# Designing a minibinder against a TIGR03086 family protein

The target is a TIGR03086 family protein from Actinomycetes.

Target sequence: MTQQPDLRPVLARTQEWVADLVDGVRADQMQTRTPCAQWDVAELVEHLFAVEHRVAVLPVKGTVDDEPVAIPLPKDVSAGFRDAVRRAQDAWADDAVMDAQLSPPWGTMPGRAVLGGYVQEHLVHGWDLASATGQDGEALAEVSEQVLPMIKEFLPAQTRSEDWIPFDAPVEPASDAGPTERLANWLGRTTR

Starting binder sequence: SAEEALKEFREVMQEFVDESNDTESYFLFGAIFLIIDTIKNEEDLLKFAEYAKKILEKYLERRK

Predicted complex (target, then binder):
């Protein structure tokens, strides 16, 4: 039994889900808008490449301040993305990384504490990609169930009246919405 | 100043991190990250930092 939570297996599942989604993107879908208003599918995938790069680099450099927010798509997008995931997972394989003091943009913390943010980033952007491409958005439903209460507690509905909050007011979920859709709806996103 | 506000937030964040050893806390950090990554400008980031500091201070007080 571990004394501290290890989110590496959870992160790996989110990475593999996103890789499956990337595999499922058709060429005619690349300019489709996503629920993330700033990005079409191609731009979202470029950002996801940059996310994997940041995950890989953070344990080596200690920070990601100088890293790009988007990386141009390679010729073989599917193989390239799975390679980026593998490099990110390799960078976190040594248990020593979990105790190293790392400095993502939101503060300095041990590696074990960093991974919660990357899990959530994969969930939300995975849902954006799945929605835009007609793929399964609920593959990680049980993880979304764990995440949603924490986001609701930290960012209650009342905060959306503040002009500095970068999310629209929560959307009422459809009665059949799964937990990942409900998470996206809490953040003001919808496809319905 | 902006520098002082961010420093105060980071100090409270660091204290909360040092006291955290559970999945819920790690997902709370994730919520903070998601918001910081979405905020477009420095003025809004400073307002968020003050908000987040108050929430984290509340959590720290409950632990004492």
């Amino acid at each position: 039994m571990t004394q501290q939570p290890d989110l590496r297996p959870v992160l790996a599942r989110t990475q593999e889900w996103v890789a499956d989604l990337v595999d499922g993107v058709r060429a005619d879908q690349m300019q489709t808008r996503t629920p993330c208003a700033q990005w079409d599918v191609a731009e979202l995938v470029e950002h996801l490449f940059a996310v994997e790069h940041r995950v890989a680099v953070l344990p080596v450099k200690g920070t990601v301040d100088d890293e790009p927010v988007a990386i141009p798509l390679p010729k073989d997008v599917s193989a390239g993305f799975r390679d980026a995931v593998r490099r990110a997972q390799d960078a976190w394989a040594d248990d020593a990384v979990m105790d190293a003091q790392l400095s993502p943009p939101w503060g300095t913390m041990p590696g074990r504490a960093v991974l919660g943010g990357y899990v959530q980033e994969h969930l939300v952007h995975g849902w954006d990609l799945a929605s835009a491409t007609g793929q399964d958005g609920e593959a990680l439903a049980e993880v979304s169930e764990q995440v949603l209460p924490m986001i609701k507690e930290f960012l209650p509905a009342q905060t959306r009246s503040e002009d500095w909050i970068p999310f629209d007011a929560p959307v009422e979920p459809a009665s059949d919405a799964g937990p990942t859709e409900r998470l996206a709806n809490w953040l003001g996103r919808t496809t319905r | 100043s902006a520098e002082e506000a961010l420093k105060e937030f980071r100090e409270v964040m660091q204290e909360f991190v040092d006291e955290s050893n559970d999945t819920e806390s790690y997902f709370l950090f994730g919520a903070i990250f998601l918001i910081i990554d979405t905020i477009k400008n420095e003025e809004d980031l400073l307002k968020f930092a003050e908000y987040a500091k108050k929430i984290l201070e509340k959590y720290l007080e409950r632990r004492k």

All structures and binding effects here are model predictions, so experiments might show something different.

## Around the target's F154

Problem: What do L34F and I36M in binder helix 2 do together with Y51V and A52L in helix 3?

Solution: Predicted affinity is about the same, so the starting design remains the current lead. Where L34 meets only the target's F167, F34 also reaches Q120, E121, V124 and L187. However, V51 loses the tyrosine's hydrogen bond to the backbone of target F154, so gain and loss may cancel.

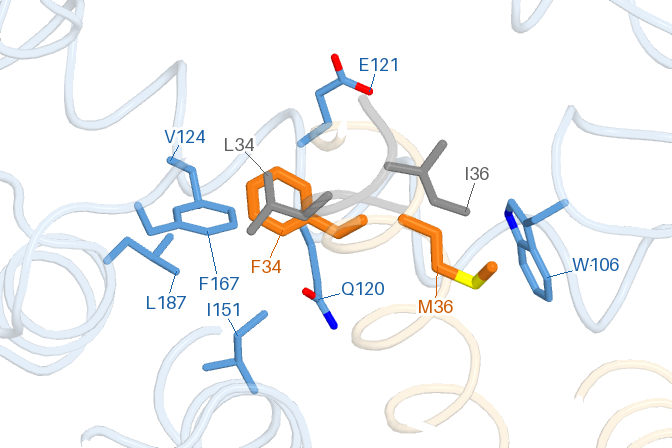
L34F and I36M are shown near target W106, Q120 and F167, with old side chains gray, new ones orange and target residues blue. Each close-up shows one of several predicted models, with close polar atoms joined by dashes; some don't hold up in repeat predictions, and the text doesn't count them.

Problem: What happens with L28Y in helix 2 and Y59A in helix 3?

Solution: The modelled interaction gets stronger, and this variant becomes the current lead. L28 touches only target F154, while the larger Y28 lies against M150, E153 and F154. A59 gives up most of its contact with target E153, but binder R63 gains a salt bridge there. The broader coverage by Y28 plausibly helps, though neither replacement is tested alone.

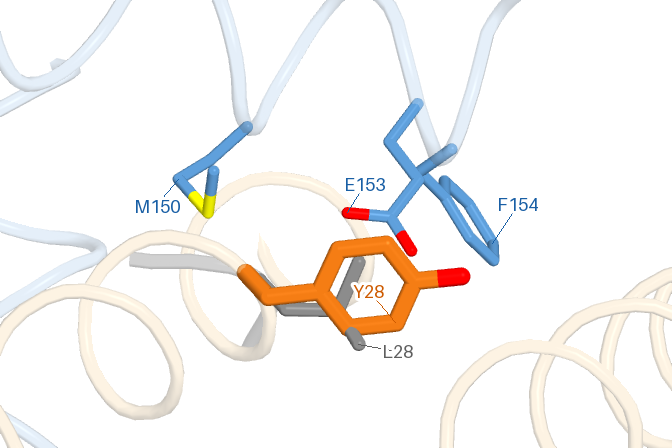
L28Y is shown with target M150, E153 and F154.

Problem: How does A31Y, in the middle of helix 2, fare?

Solution: By the model, this variant is far less likely to bind. A31 sits against target I151 and F154, with a backbone hydrogen bond to Q120. Tyrosine still meets all three, but binder Y28 loses target E153 and binder Y51 loses its packing with F154. The large ring probably displaces its neighbours.

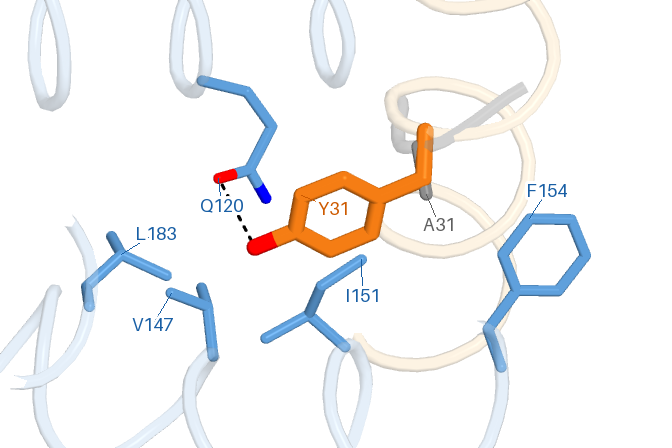
A31Y is shown among target Q120, I151 and F154.

## The target's W106 loop and the wider binding face

Problem: What follows from F9R in helix 1 with D37S in helix 2?

Solution: Predicted affinity is much lower. R9 keeps the phenylalanine's contact with target W106 and adds hydrogen bonds to the backbone of P105 and W106. S37 removes a like charge near target E121 but makes no lasting contact. These changes look mostly harmless, so the contacts do not explain the drop.

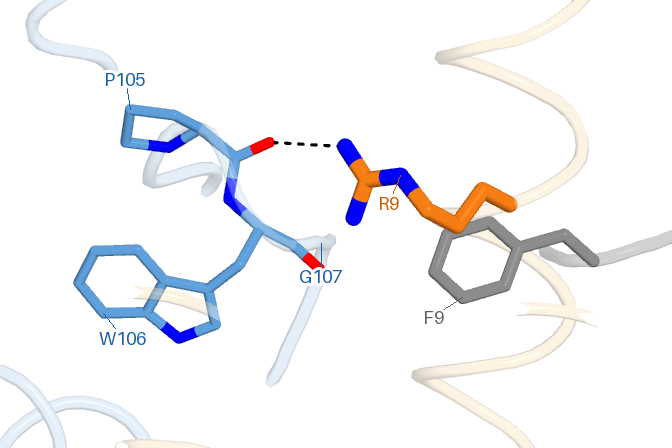
F9R appears beside target P105, W106 and G107.

Problem: What does A52M in helix 3 do alone?

Solution: The modelled interaction gets much weaker. A52 rests against target F154, whereas M52 only grazes L155. The binder shifts, and its Y26 loses a hydrogen bond to target R112. Methionine may not fit here, although size alone is an incomplete explanation, since leucine is tolerated in the earlier variant that also carries Y51V.

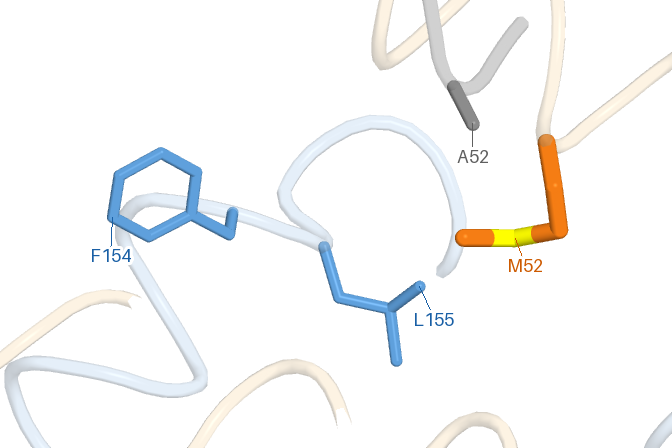
A52M is drawn with target F154 and L155.

Problem: What about F9W in helix 1 paired with L34F in helix 2?

Solution: The model makes this variant less likely to bind. W9 touches target W106, as F9 does. F34 turns the leucine's faint contacts into packing against target E121, V124, F167 and L187, while binder F27 loses target G116. The contacts offer no clear cause, though tryptophan may be too bulky at position 9.

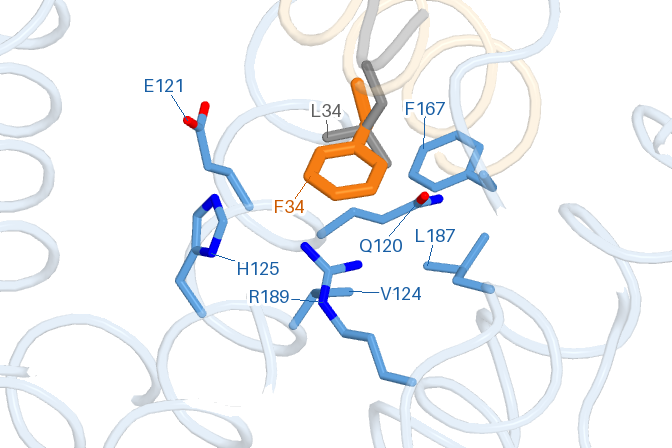
L34F is shown near target E121, V124, F167 and L187.

Problem: How do F27V, I36V and D37T in helix 2 combine with I55S in helix 3?

Solution: Predicted affinity falls sharply. F27 spans target L7, G116, V119, Q146, V147 and M150, but valine keeps only G116. V36 and S55 retain their target partners, W106 and F154, and T37 meets P105. Emptying the largely hydrophobic pocket around F27 is a likely cause, though it is not isolated.

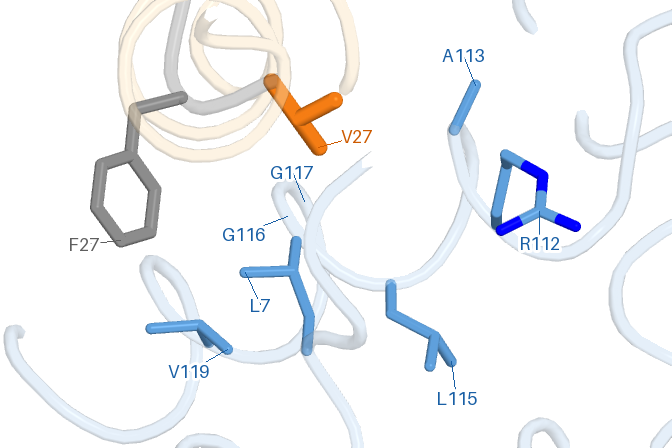
F27V is shown with target L7, G116 and V119.

Problem: What comes of T23L, G30S and F33L in helix 2, plus I39Y in the following loop?

Solution: This variant is much less likely to bind, by the model. S30 gains hydrogen bonds to the backbone of target G116 and G117, as Y39 does to that of W164. Yet L33 loses target M109, and binder A31 loses its backbone bond to Q120. A side chain at position 30 may unseat the helix, but any of the replacements could contribute.

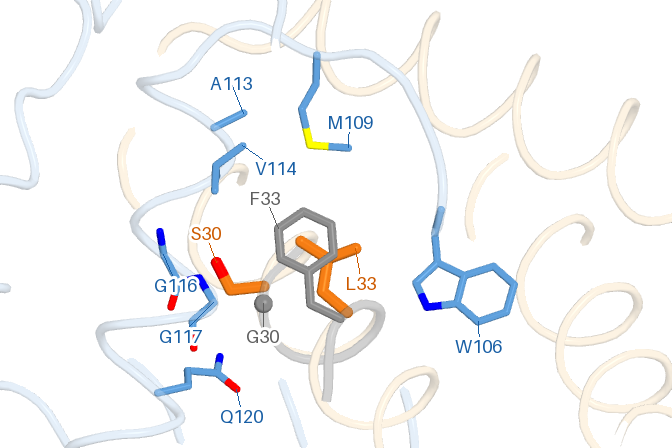
G30S and F33L appear with target W106, M109, G116 and G117.

Problem: What is the effect of G30L in helix 2 with K47Y in helix 3?

Solution: Predicted affinity is far lower, and the model cannot place the binder reliably. In the current lead, G30 lightly brushes target G116, G117 and Q120, while K47 forms a salt bridge with D163. Leucine may need room that glycine does not, and tyrosine removes the charge, but there are no dependable new contacts to confirm either idea.

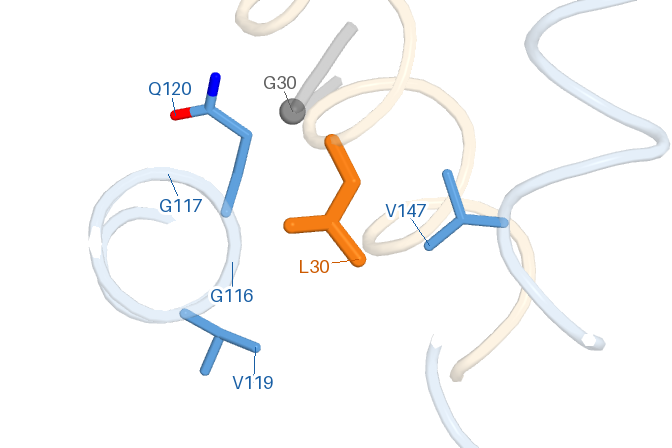
G30L is drawn near target G116, G117 and Q120.

Problem: How does the binder respond to Y26M and F33H in helix 2, I39M in the loop and K47E in helix 3?

Solution: The modelled interaction gets far weaker. M26 loses the tyrosine's hydrogen bond to target R112, and H33 loses M109, although M39 gains packing against W164 and P166. E47 puts a negative charge where lysine pairs with target D163. These losses probably add up.

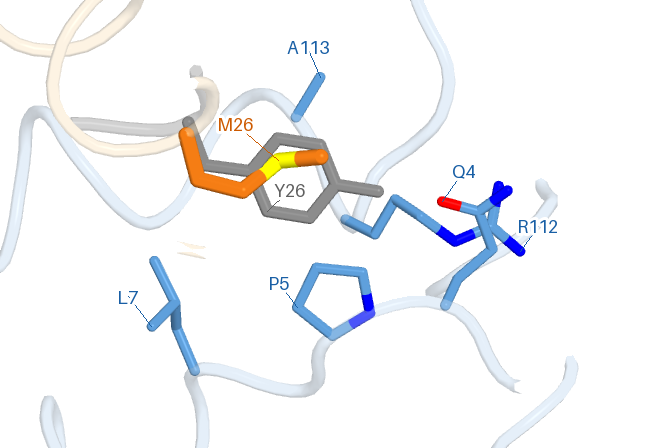
Y26M is shown beside target P5, L7, R112 and A113.

Problem: What does R10L in helix 1 change?

Solution: Predicted affinity is lower. R10 lies against target W106 and forms a hydrogen bond to the backbone of P105. Leucine cannot make that bond and hardly reaches W106, which suggests that arginine's length and polar tip both matter.

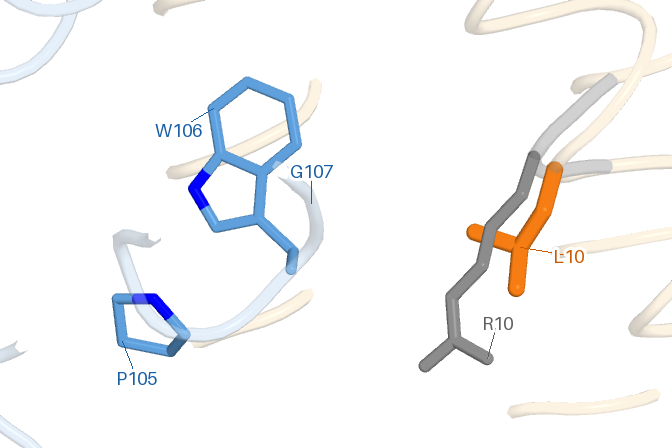
R10L appears with target P105, W106 and G107.

## The target's W164 loop and central helices

Problem: What happens with I35V, late in helix 2?

Solution: By the model, this variant is more likely to bind, and it becomes the current lead. Valine keeps the isoleucine's contacts with target F154, L155, P166 and F167, and binder I39 now settles against W164. The smaller side chain may let the neighbouring loop sit closer.

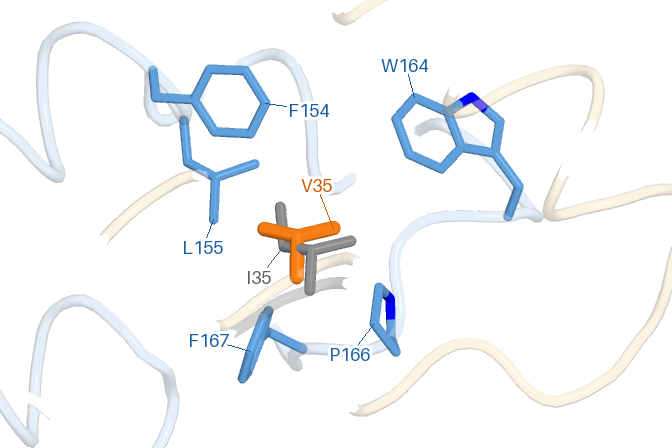
I35V is shown among target F154, L155, W164, P166 and F167.

Problem: How do M13I in helix 1 and K47F in helix 3 fare together?

Solution: The modelled interaction gets much weaker. I13 touches target W106 more firmly than methionine does, and F47 stays against W164, but binder I39 loses its contact with W164. Removing the positive charge near target D163 may also matter, though the contacts do not fully explain so large a drop.

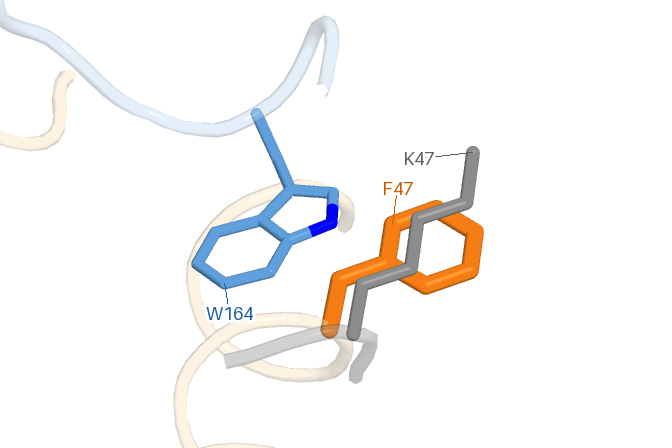
K47F is drawn beside target W164.

Problem: What results from N21T in the first loop, L34F and I36Y in helix 2, and I55S in helix 3?

Solution: Predicted affinity is higher, and all four replacements pass into the current lead. F34 extends from target F167 to Q120, E121, V124 and L187. Y36 keeps target W106 and adds a hydrogen bond to the backbone of P105, while T21 and S55 change little in their contacts. The aromatic pair may drive the gain, but L34F also appears in an unchanged variant and a weaker one, so it cannot take the credit alone.

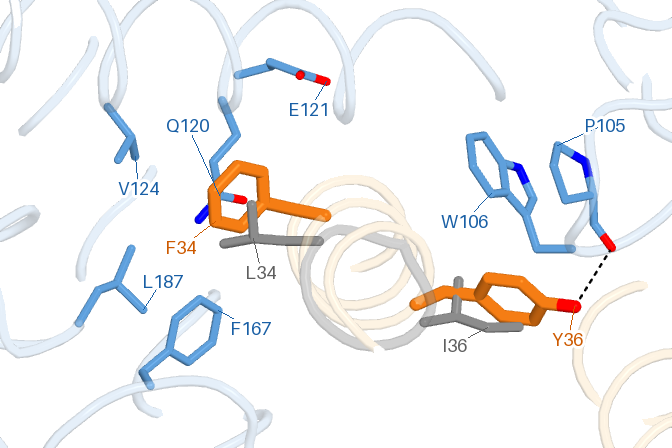
L34F and I36Y are shown with target P105, W106, V124, F167 and L187.

Problem: What does A31S do in the middle of helix 2?

Solution: The modelled interaction is essentially unchanged, so the current lead keeps alanine. Serine still touches target I151 and bonds to Q120, and it adds a hydrogen bond to the I151 backbone. The cost of burying a hydroxyl may offset that bond.

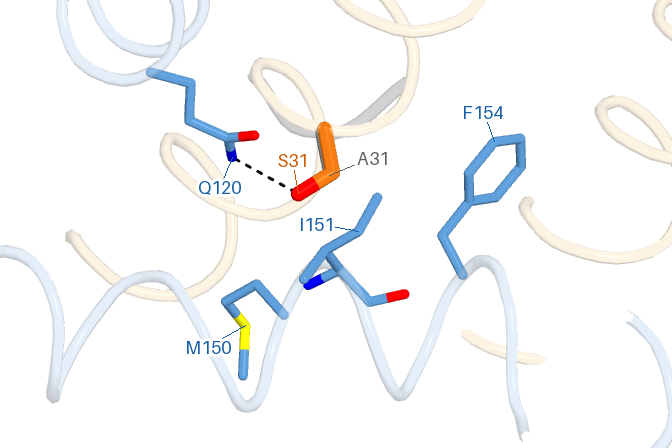
A31S appears near target Q120, M150, I151 and F154.

## The interface as a whole

The best design carries N21T, L28Y, L34F, I35V, I36Y, I55S and Y59A. Its predicted affinity is far higher than that of the start, and its interface is modelled with confidence.

Final binder sequence: SAEEALKEFREVMQEFVDESTDTESYFYFGAIFFVYDTIKNEEDLLKFAEYAKKSLEKALERRK

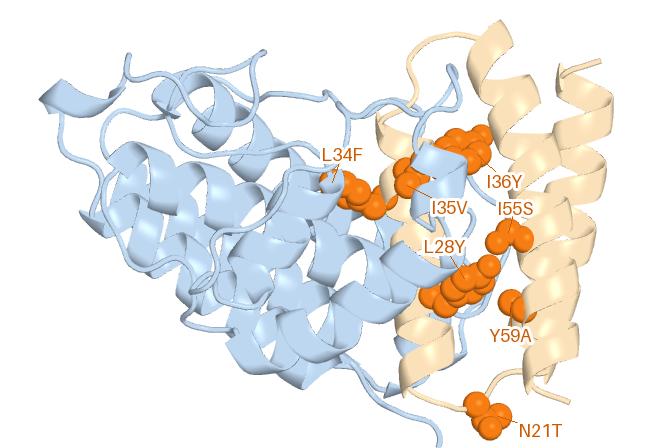
The final complex is shown with the target pale blue, the binder pale orange and side chains that differ from the start as orange spheres.

The predictions favor a largely hydrophobic helix 2 at the centre of the interface. Binder Y26 and F27 cover the region around target L7, Y28 lies across M150 to F154, F33 and Y36 meet W106, and F34 and the compact V35 meet F167. Support for the aromatic residues comes from combined replacements, so their individual shares are uncertain.

Around this core, the model favors binder F9 and R10 at the target's W106 loop, K47 near D163 and W164, Y51 at F154, and R62 and R63 near E153. It also favors small residues where the chains come close: glycine at binder position 30, alanine or serine at 31, and alanine at 52. The predictions argue against tyrosine at 31, methionine at 52 and leucine at 10 and, less certainly, against adding a side chain at 30, shrinking F27, replacing F9 or removing the positive charge at 47.